# Tuning a nanobody against a rhodanese-like protein

The target is the rhodanese-like domain-containing protein from Lachnoclostridium edouardi.

Target sequence: MMAYPTITMAYLDMWLERGENMQVIDLRNRESYMQGHFYGAINIPFEELEERIKELPINKILIFYCSRGSKSMLACNRLSRSGYQVVNVANGFHLYRGKYTATGL

Starting nanobody, numbered sequentially along the chain rather than by an antibody scheme: QVQLVESGGGSVQAGGSLRLSCAASGYGFSDYNMGWFRQAPGKEREGVAALNRRSGSTYYADSVKGRFTVSLDNAKNTVYLQMNSLKPEDTALYYCAAGRVFSRFFYEEELYQYWGQGTQVTVSA

Structure prediction before any mutation:
């Protein structure tokens, strides 16, 4: 298992503002995603991740969050060995208090 | 799991040169990118240089471009920082670091999971 960066949602705000070449992945179920998610996140529920890996951009930093942080760590553990640059978000979306929230698709 | 040990620090007059070494050991090291940081007395630690282990791509802080060169010896698992045309403002404790993510924002310490203990560089006027 390879170590990878772990950050907070607040730190992710800074990366968005700086224009980091990243893709944020929301691992929660569709209903949770629709009710509120980080701006620009795409929804790949954790249960679908393995079959949808080919959708992930190889040339971007991939940032994973879920509700509380456990599934995003598992996703990062899995993908870090496959040549992806991955970042885990600790404590998940439920602690996010920033301004970069979107709803819907 | 990865251990990093810096060496090669010392005292030199302005205009001189030093080469720092960072020997790496441990499991999984081959997939880590390398960075050099420095911390002058009373200042925050700052990024100096970074190297993508697979591609060989590098980034440098503006303050050291053209004077410092980072390189890698894969056979020895050792990263070097060649420092030329040294100035008193280069005086600092120099750290090597290893991380999985290679970004043009290489100076972000959060990108690096393993750190050495540092080696002192002192440049006298």
């Amino acid at each position: 298992m390879m170590a990878y960066p772990t950050i907070t949602m607040a730190y992710l705000d800074m990366w968005l503002e700086r224009g980091e070449n990243m893709q944020v992945i929301d691992l929660r179920n569709r209903e949770s995603y629709m009710q509120g998610h980080f701006y620009g996140a795409i929804n790949i529920p954790f249960e679908e991740l393995e079959e949808r890996i080919k959708e992930l951009p190889i040339n971007k930093i991939l940032i994973f969050y879920c509700s509380r942080g456990s599934k995003s760590m598992l996703a990062c553990n899995r993908l870090s060995r496959s040549g992806y640059q991955v970042v885990n978000v600790a404590n998940g979306f439920h602690l996010y208090r920033g301004k970069y929230t979107a709803t819907g698709l | 799991q990865v251990q990093l040990v810096e060496s090669g620090g010392g005292s030199v007059q302005a205009g001189g040169s030093l080469r720092l070494s960072c020997a790496a050991s441990g499991y999984g090291f081959s997939d880590y990118n390398m960075g050099w940081f420095r911390q002058a007395p009373g200042k925050e630690r700052e990024g100096v240089a970074a190297l993508n282990r697979r591609s060989g791509s590098t980034y440098y802080a503006d303050s050291v471009k053209g004077r410092f060169t980072v390189s890698l010896d894969n056979a020895k698992n050792t990263v070097y920082l060649q420092m030329n045309s040294l100035k008193p403002e280069d005086t600092a404790l120099y750290y090597c670091a290893a991380g999985r993510v290679f970004s043009r924002f290489f100076y972000e310490e959060e990108l690096y999971q393993y750190w050495g203990q540092g080696t002192q560089v002192t440049v006298s006027a």

All structures and effects on binding described here are computed, and none has been tested by experiment.

1. The binder's Arg104, in the CDR3 loop, hydrogen-bonds to the backbone of target Gly19. How does R104G compare with the parent sequence, meaning the best design so far? It is predicted to bind less well, so the starting design stays. The variant cannot be placed reliably on the target. Glycine has no side chain to offer that bond, and its flexibility may also loosen the loop.

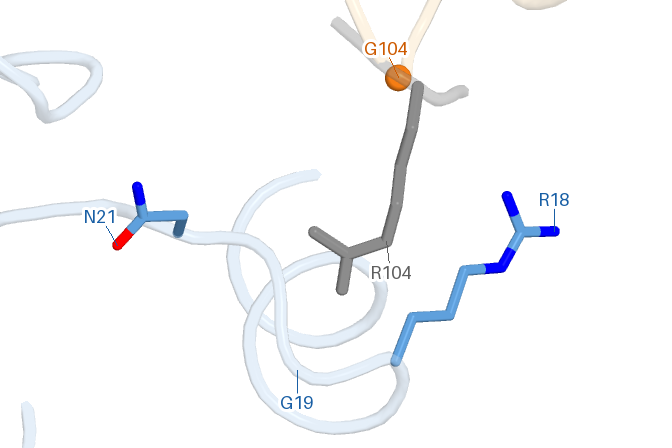
R104G, laid onto the parent's pose, with the old side chain gray, the new residue orange and target Arg18, Gly19 and Asn21 blue. In every panel, a dashed line is a polar contact in that particular model; the text goes by what most predictions agree on, which may be fewer bonds.

2. Glu110 in CDR3 lies against target Tyr11 and hydrogen-bonds to it. Is the nanobody a worse binder after E110D? Yes, it is predicted to bind worse, and its new contacts are uncertain. Aspartate keeps the charge but is one methylene shorter, which may leave less nonpolar surface to lay against the ring.

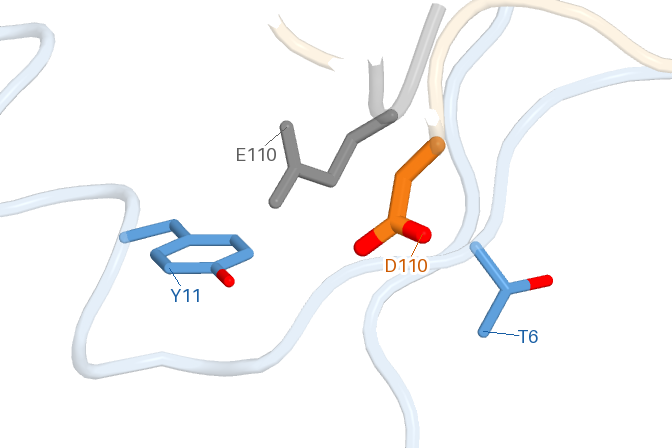
E110D beside target Thr6 and Tyr11.

3. Gly28 in CDR1 grazes target Met2, and the backbone of Phe102 in CDR3 hydrogen-bonds to target Gln85. In which direction does G28L+F102R push predicted binding? Downward, with no dependable pose. Arginine could in principle make the same backbone bond, so the cause may be its charge, the missing ring or the added bulk in CDR1.

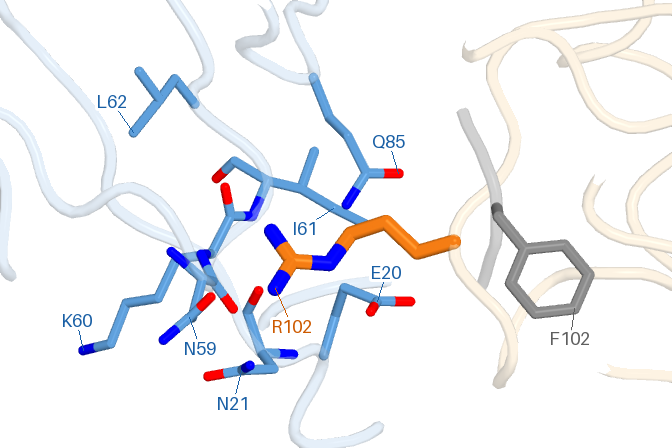
F102R, laid onto the parent's pose, near target Glu20, Lys60, Ile61 and Gln85.

4. The binder's Gly28 sits by target Met2, its Tyr32 hydrogen-bonds to the backbone of target Ala3, and its Glu108 bonds to target Tyr11. Which is expected to bind more tightly, G28N+Y32W+E108S or the parent sequence? The parent. The variant's placement is unresolved. Serine may be too short to reach Tyr11, but either CDR1 mutation could also be responsible.

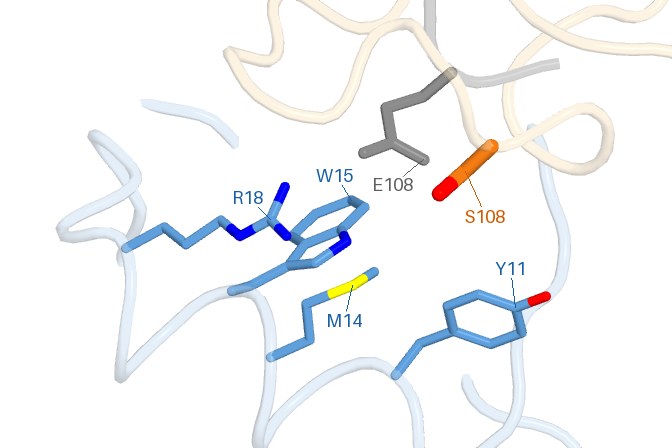
E108S with target Tyr11, Met14, Trp15 and Arg18.

5. Tyr107 in CDR3 only brushes target Arg18. How does Y107F, which removes just a hydroxyl, affect predicted binding? The variant probably underperforms the parent sequence, and it has no clear position on the target. So faint an original contact does not explain the loss.

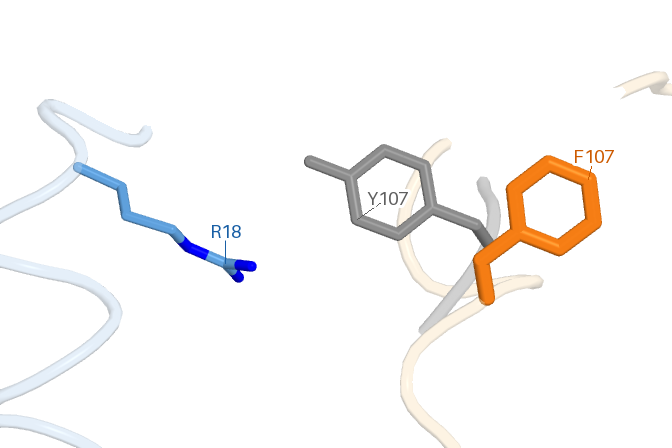
Y107F next to target Arg18.

6. In CDR3, Arg100 rests against target Met2, Ala3 and Ser80, bonding to the Ser80 backbone. Binder Phe105 lies on target Glu20, and binder Gln113 runs along target Ala3, Tyr4 and Pro5. Does R100L+F105R+Q113Y make a worse binder? Yes, according to the prediction, which yields no trustworthy complex. Charge and shape change at several contacts together, so no single mutation can be blamed.

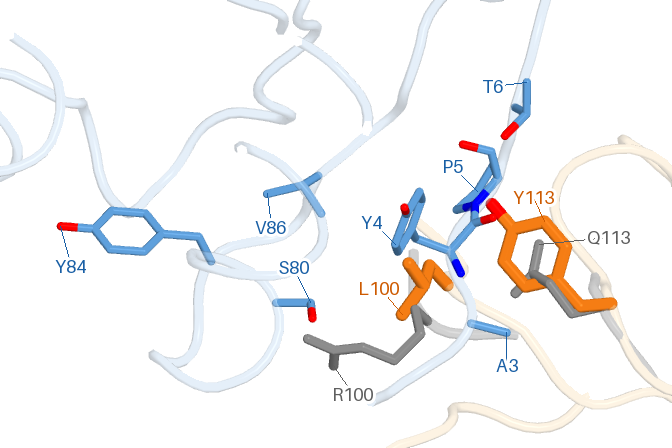
R100L+Q113Y, laid onto the parent's pose, near target Ala3, Tyr4, Pro5 and Ser80.

7. Asp31 in CDR1 just reaches target Met2. Which way does D31E move predicted binding? Upward, and this variant becomes the parent sequence. Glu31 now settles against Met2, although binder Arg100 stops packing against target Ser80. The charge is unchanged, so the gain plausibly comes from the extra methylene reaching the nonpolar methionine.

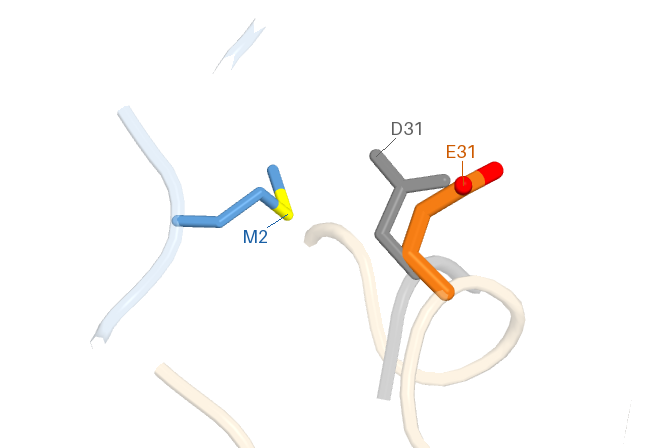
D31E beside target Met2.

8. In CDR3, Leu111 leans on target Trp15, while Gln113 follows target Ala3, Tyr4 and Pro5. Which is expected to bind more tightly, L111V+Q113W or the parent sequence? The parent, by a wide predicted margin. With no reliable pose for the variant, the reasons are guesses: valine may fall short of Trp15, or the bulky new tryptophan may crowd the target's N-terminal stretch.

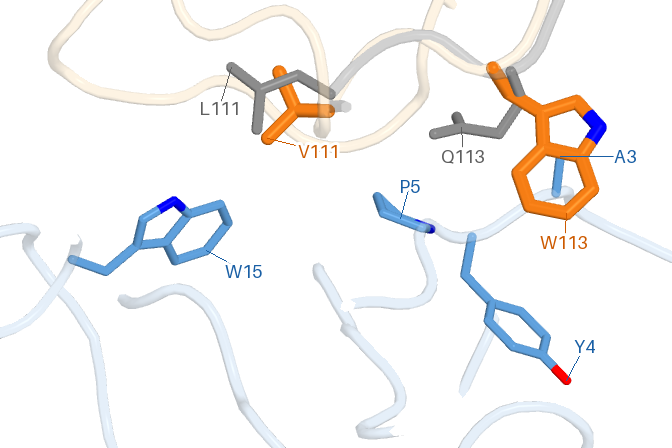
L111V+Q113W with target Ala3, Tyr4, Pro5 and Trp15.

9. Val101 in CDR3 nestles against target Pro5 and Ile61, and binder Tyr114 contacts target Ala3. How does V101R+Y114I fare against the parent sequence? It is expected to bind far worse, and no convincing arrangement emerges. A long, charged arginine seems poorly suited to valine's nonpolar site, though losing the tyrosine ring may contribute.

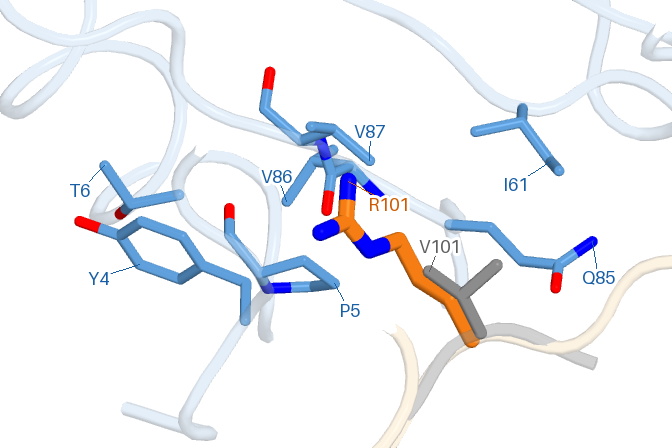
V101R, laid onto the parent's pose, among target Pro5, Ile61, Gln85 and Val87.

10. Tyr32 in CDR1 now lies against target Met2 and Ala3 and bonds to the Ala3 backbone. Is the binder worse after Y32M? No, it is predicted to bind about the same, and the parent sequence is kept. Met32 makes no lasting target contact and binder Glu31 leaves Met2, but binder Val101 gains packing with target Gln85. That gain may compensate, or the tyrosine's contacts may contribute little.

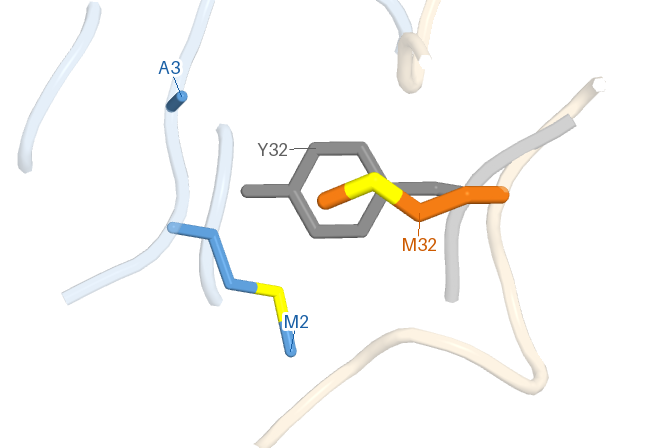
Y32M near target Met2 and Ala3.

11. The binder's Arg104 now only skims target Arg18 and Gly19, while its Gln113 still lines target Ala3, Tyr4 and Pro5. In which direction does R104S+Q113D push computed binding? Sharply downward, leaving the pose in doubt. Aspartate may be too short and too charged for that uncharged stretch. Yet removing Arg104 alone is unfavorable in the first variant, so both mutations may matter.

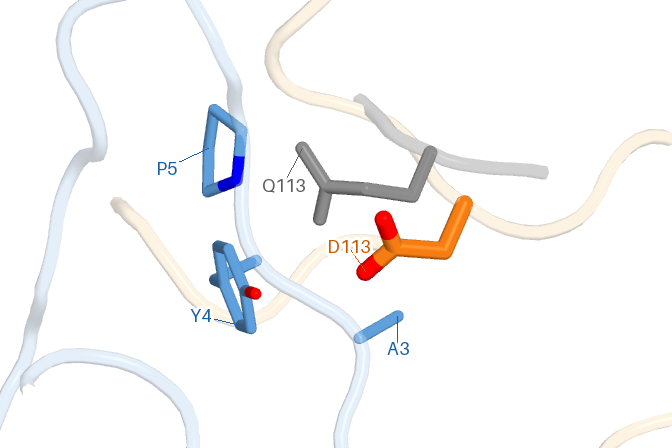
Q113D alongside target Ala3, Tyr4 and Pro5.

12. Tyr27 in CDR1 lightly touches target Met2, and binder Phe102 bonds through its backbone to target Gln85. Which is modeled as the tighter binder, Y27V+F102K or the parent sequence? The parent, by far. The variant's contacts cannot be read with confidence. A positive residue at 102 again accompanies a loss, which hints that the ring is preferred, but neither variant isolates that change.

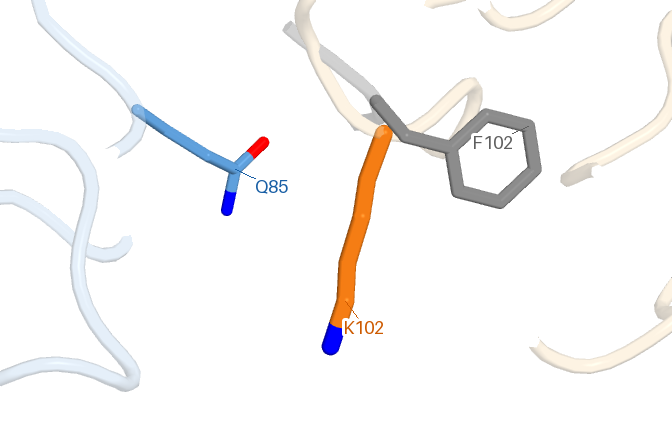
F102K, laid onto the parent's pose, beside target Gln85.

13. In CDR3, Arg100 contacts target Met2, and Phe105 spans target Arg18 and Glu20. What does R100P+F105D do to the binder? It is predicted to fall far behind the parent sequence, with no settled binding mode. Proline may distort the base of the loop, while aspartate gives up the ring and would bring a negative charge near Glu20.

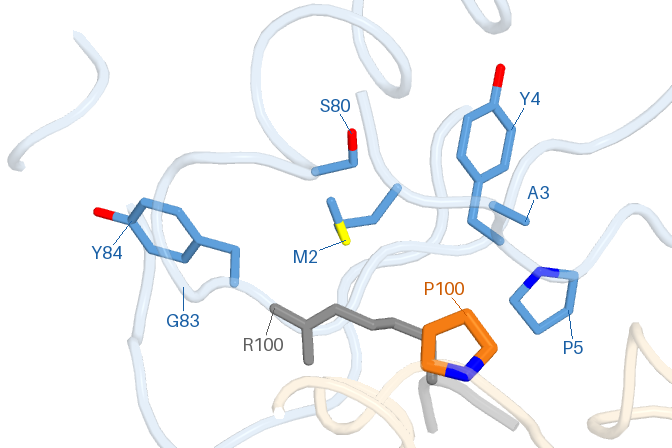
R100P, laid onto the parent's pose, near target Met2, Ala3, Ser80 and Tyr84.

14. The binder's Tyr27 has only a glancing contact with target Met2, and its Glu110 both rests on and hydrogen-bonds to target Tyr11. Is binding worse after Y27F+E110L? No, it is predicted to be far better, and both mutations enter the parent sequence. Leu110 fits against target Ile7, Tyr11 and Trp15, whereas Phe27 has no consistent contact. Binder Arg104 gains a hydrogen bond to the backbone of target Arg18, and binder Glu108 stops packing against Tyr11. Covering a hydrophobic patch with leucine instead of a charged group is a likely explanation, although E110L is not tested alone.

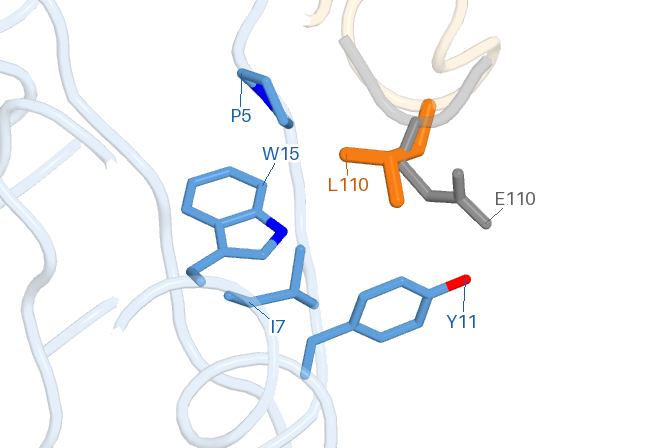
E110L with target Pro5, Ile7, Tyr11 and Trp15.

15. Arg54 in CDR2 grazes target Gly83. Binder Arg100 touches target Met2 and bonds to the backbones of target Ser80 and Tyr84, and binder Leu110 covers target Ile7, Tyr11 and Trp15. Which way does R54T+R100A+L110V shift predicted binding? Upward, so all three mutations are carried forward. Thr54 has no stable contact, Ala100 only skims target Met2, Ala3, Tyr4 and Gln85, and Val110 retains packing with Ile7. These reduced contacts do not explain the gain. Shedding long, charged arginines might lower the cost of binding.

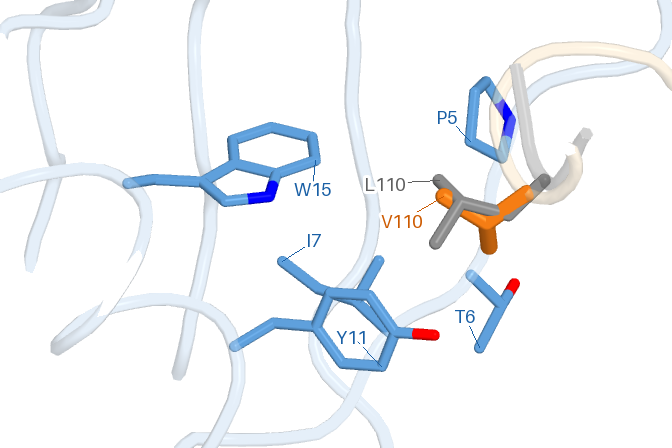
L110V near target Ile7, Tyr11 and Trp15.

16. Phe105 in CDR3 lies across target Arg18 and Glu20. Which is expected to hold the target more tightly, F105T or the parent sequence? The parent, by a large margin. Thr105 still contacts Arg18, and its backbone bonds to Glu20, as does that of binder Arg104. The binder's Val101 and Glu108 also gain packing with target Val87 and Tyr11, respectively. These additions apparently cannot replace a broad, flat ring resting on both Arg18 and Glu20.

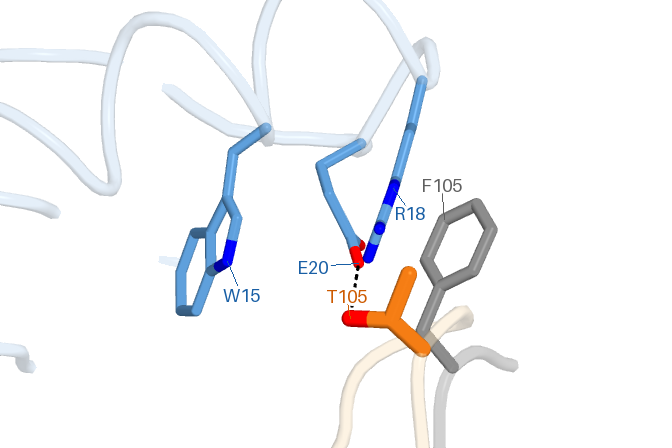
F105T with target Trp15, Arg18 and Glu20.

17. In CDR3, Phe105 covers target Arg18 and Glu20, Gln113 meets target Ala3, Tyr4 and Pro5, and Tyr114 touches Ala3. How does F105R+Q113E+Y114F compare with the parent sequence? Its computed binding is much weaker, and its position is uncertain. Losing the ring at 105 could be enough, and an arginine there may repel Arg18, but the other mutations cannot be cleared.

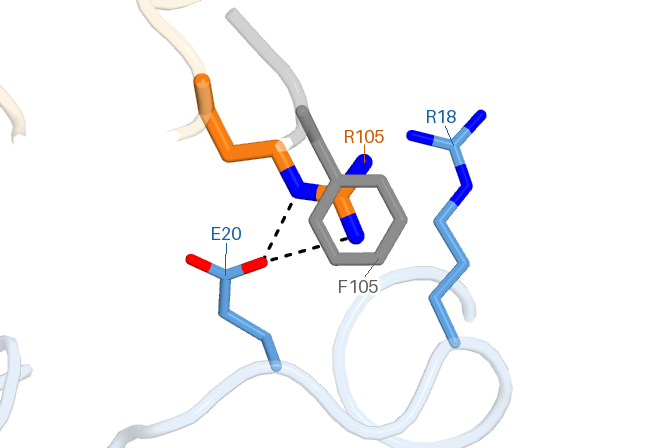
F105R beside target Arg18 and Glu20.

18. Binder Ala100 lightly contacts target Met2, Ala3, Tyr4 and Gln85, and binder Phe105 rests on target Arg18 and Glu20. Does A100N+F105M give a worse binder? Yes, a far worse one in the prediction. Asn100 makes only faint contacts, and Met105 lies against target Trp15 and Arg18, leaving Glu20. Binder Glu108 trades its salt bridge with Arg18 for a hydrogen bond to target Tyr11. In CDR1, Glu31 loses Met2 and Tyr32 loses its bond to Ala3, while binder Val101 and Arg104 gain the same contacts as with F105T. A flexible hydrophobic chain may be no substitute for the ring, though A100N could share the blame.

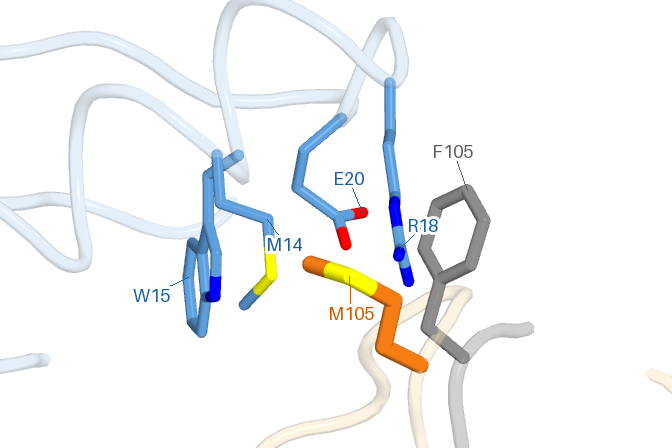
F105M among target Met14, Trp15, Arg18 and Glu20.

19. In CDR1, Glu31 and Tyr32 both contact target Met2, and Tyr32 bonds to the backbone of target Ala3. Binder Phe105 still spans target Arg18 and Glu20. In which direction does E31Q+Y32F+F105Q push predicted binding? Steeply downward, without a credible pose. Since Y32M is tolerated in an earlier parent and F105T alone is very costly, F105Q is the leading suspect, though it is not isolated here.

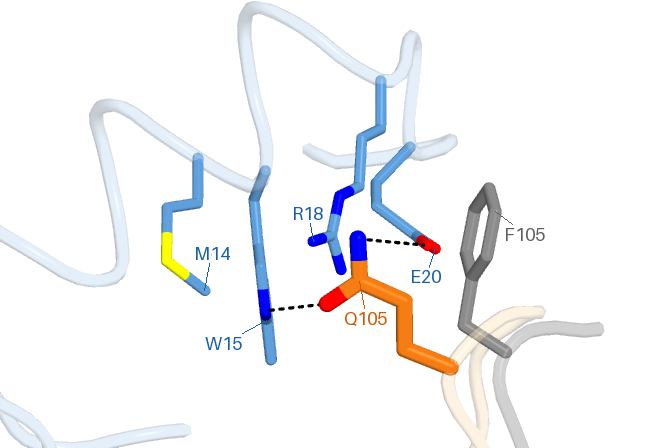
F105Q near target Met14, Trp15, Arg18 and Glu20.

The best design overall is variant 15, which carries Y27F+D31E+R54T+R100A+E110V relative to the start. It is predicted to bind far better than the starting nanobody, and its interface is modeled with moderate confidence.

Final sequence: QVQLVESGGGSVQAGGSLRLSCAASGFGFSEYNMGWFRQAPGKEREGVAALNRTSGSTYYADSVKGRFTVSLDNAKNTVYLQMNSLKPEDTALYYCAAGAVFSRFFYEEVLYQYWGQGTQVTVSA

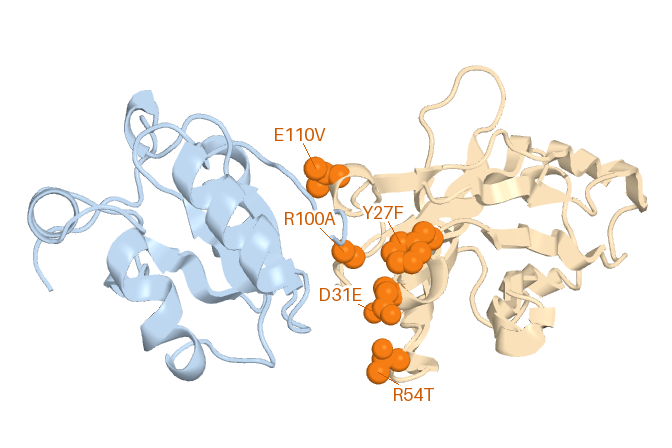
The whole final complex, with the target pale blue, the binder pale orange and the side chains that differ from the start as orange spheres.

Against this target, the predictions favor an interface carried mainly by CDR3. The clearest preference is for phenylalanine at binder position 105, across target Arg18 and Glu20. Every variant that replaces it loses ground, although only threonine is tested alone. At binder position 110, the favored designs have leucine or valine against target Ile7, next to binder Leu111 on target Trp15. Binder Val101 supplies another compact nonpolar side chain against target Pro5, Ile61 and Gln85.

Polar contacts surround this packing. The backbone of binder Phe102 bonds to target Gln85, binder Ser103 bonds to target Glu20, and binder Glu108 forms a salt bridge with target Arg18. The target's N-terminal stretch is held by the binder's Gln113, Tyr114, Tyr32 and Glu31. Glutamate is favored over aspartate at 31, while position 32 tolerates methionine, and the starting arginines at 54 and 100 appear dispensable.

The predictions argue against glycine at binder position 104, phenylalanine at 107 and aspartate at 110. With less certainty, because the mutations come in combinations, they also disfavor positive charges at 101 and 102, a smaller residue at 111, and acidic or bulky aromatic residues at 113. Overall, they appear to favor well-fitted nonpolar surface more than additional hydrogen bonds.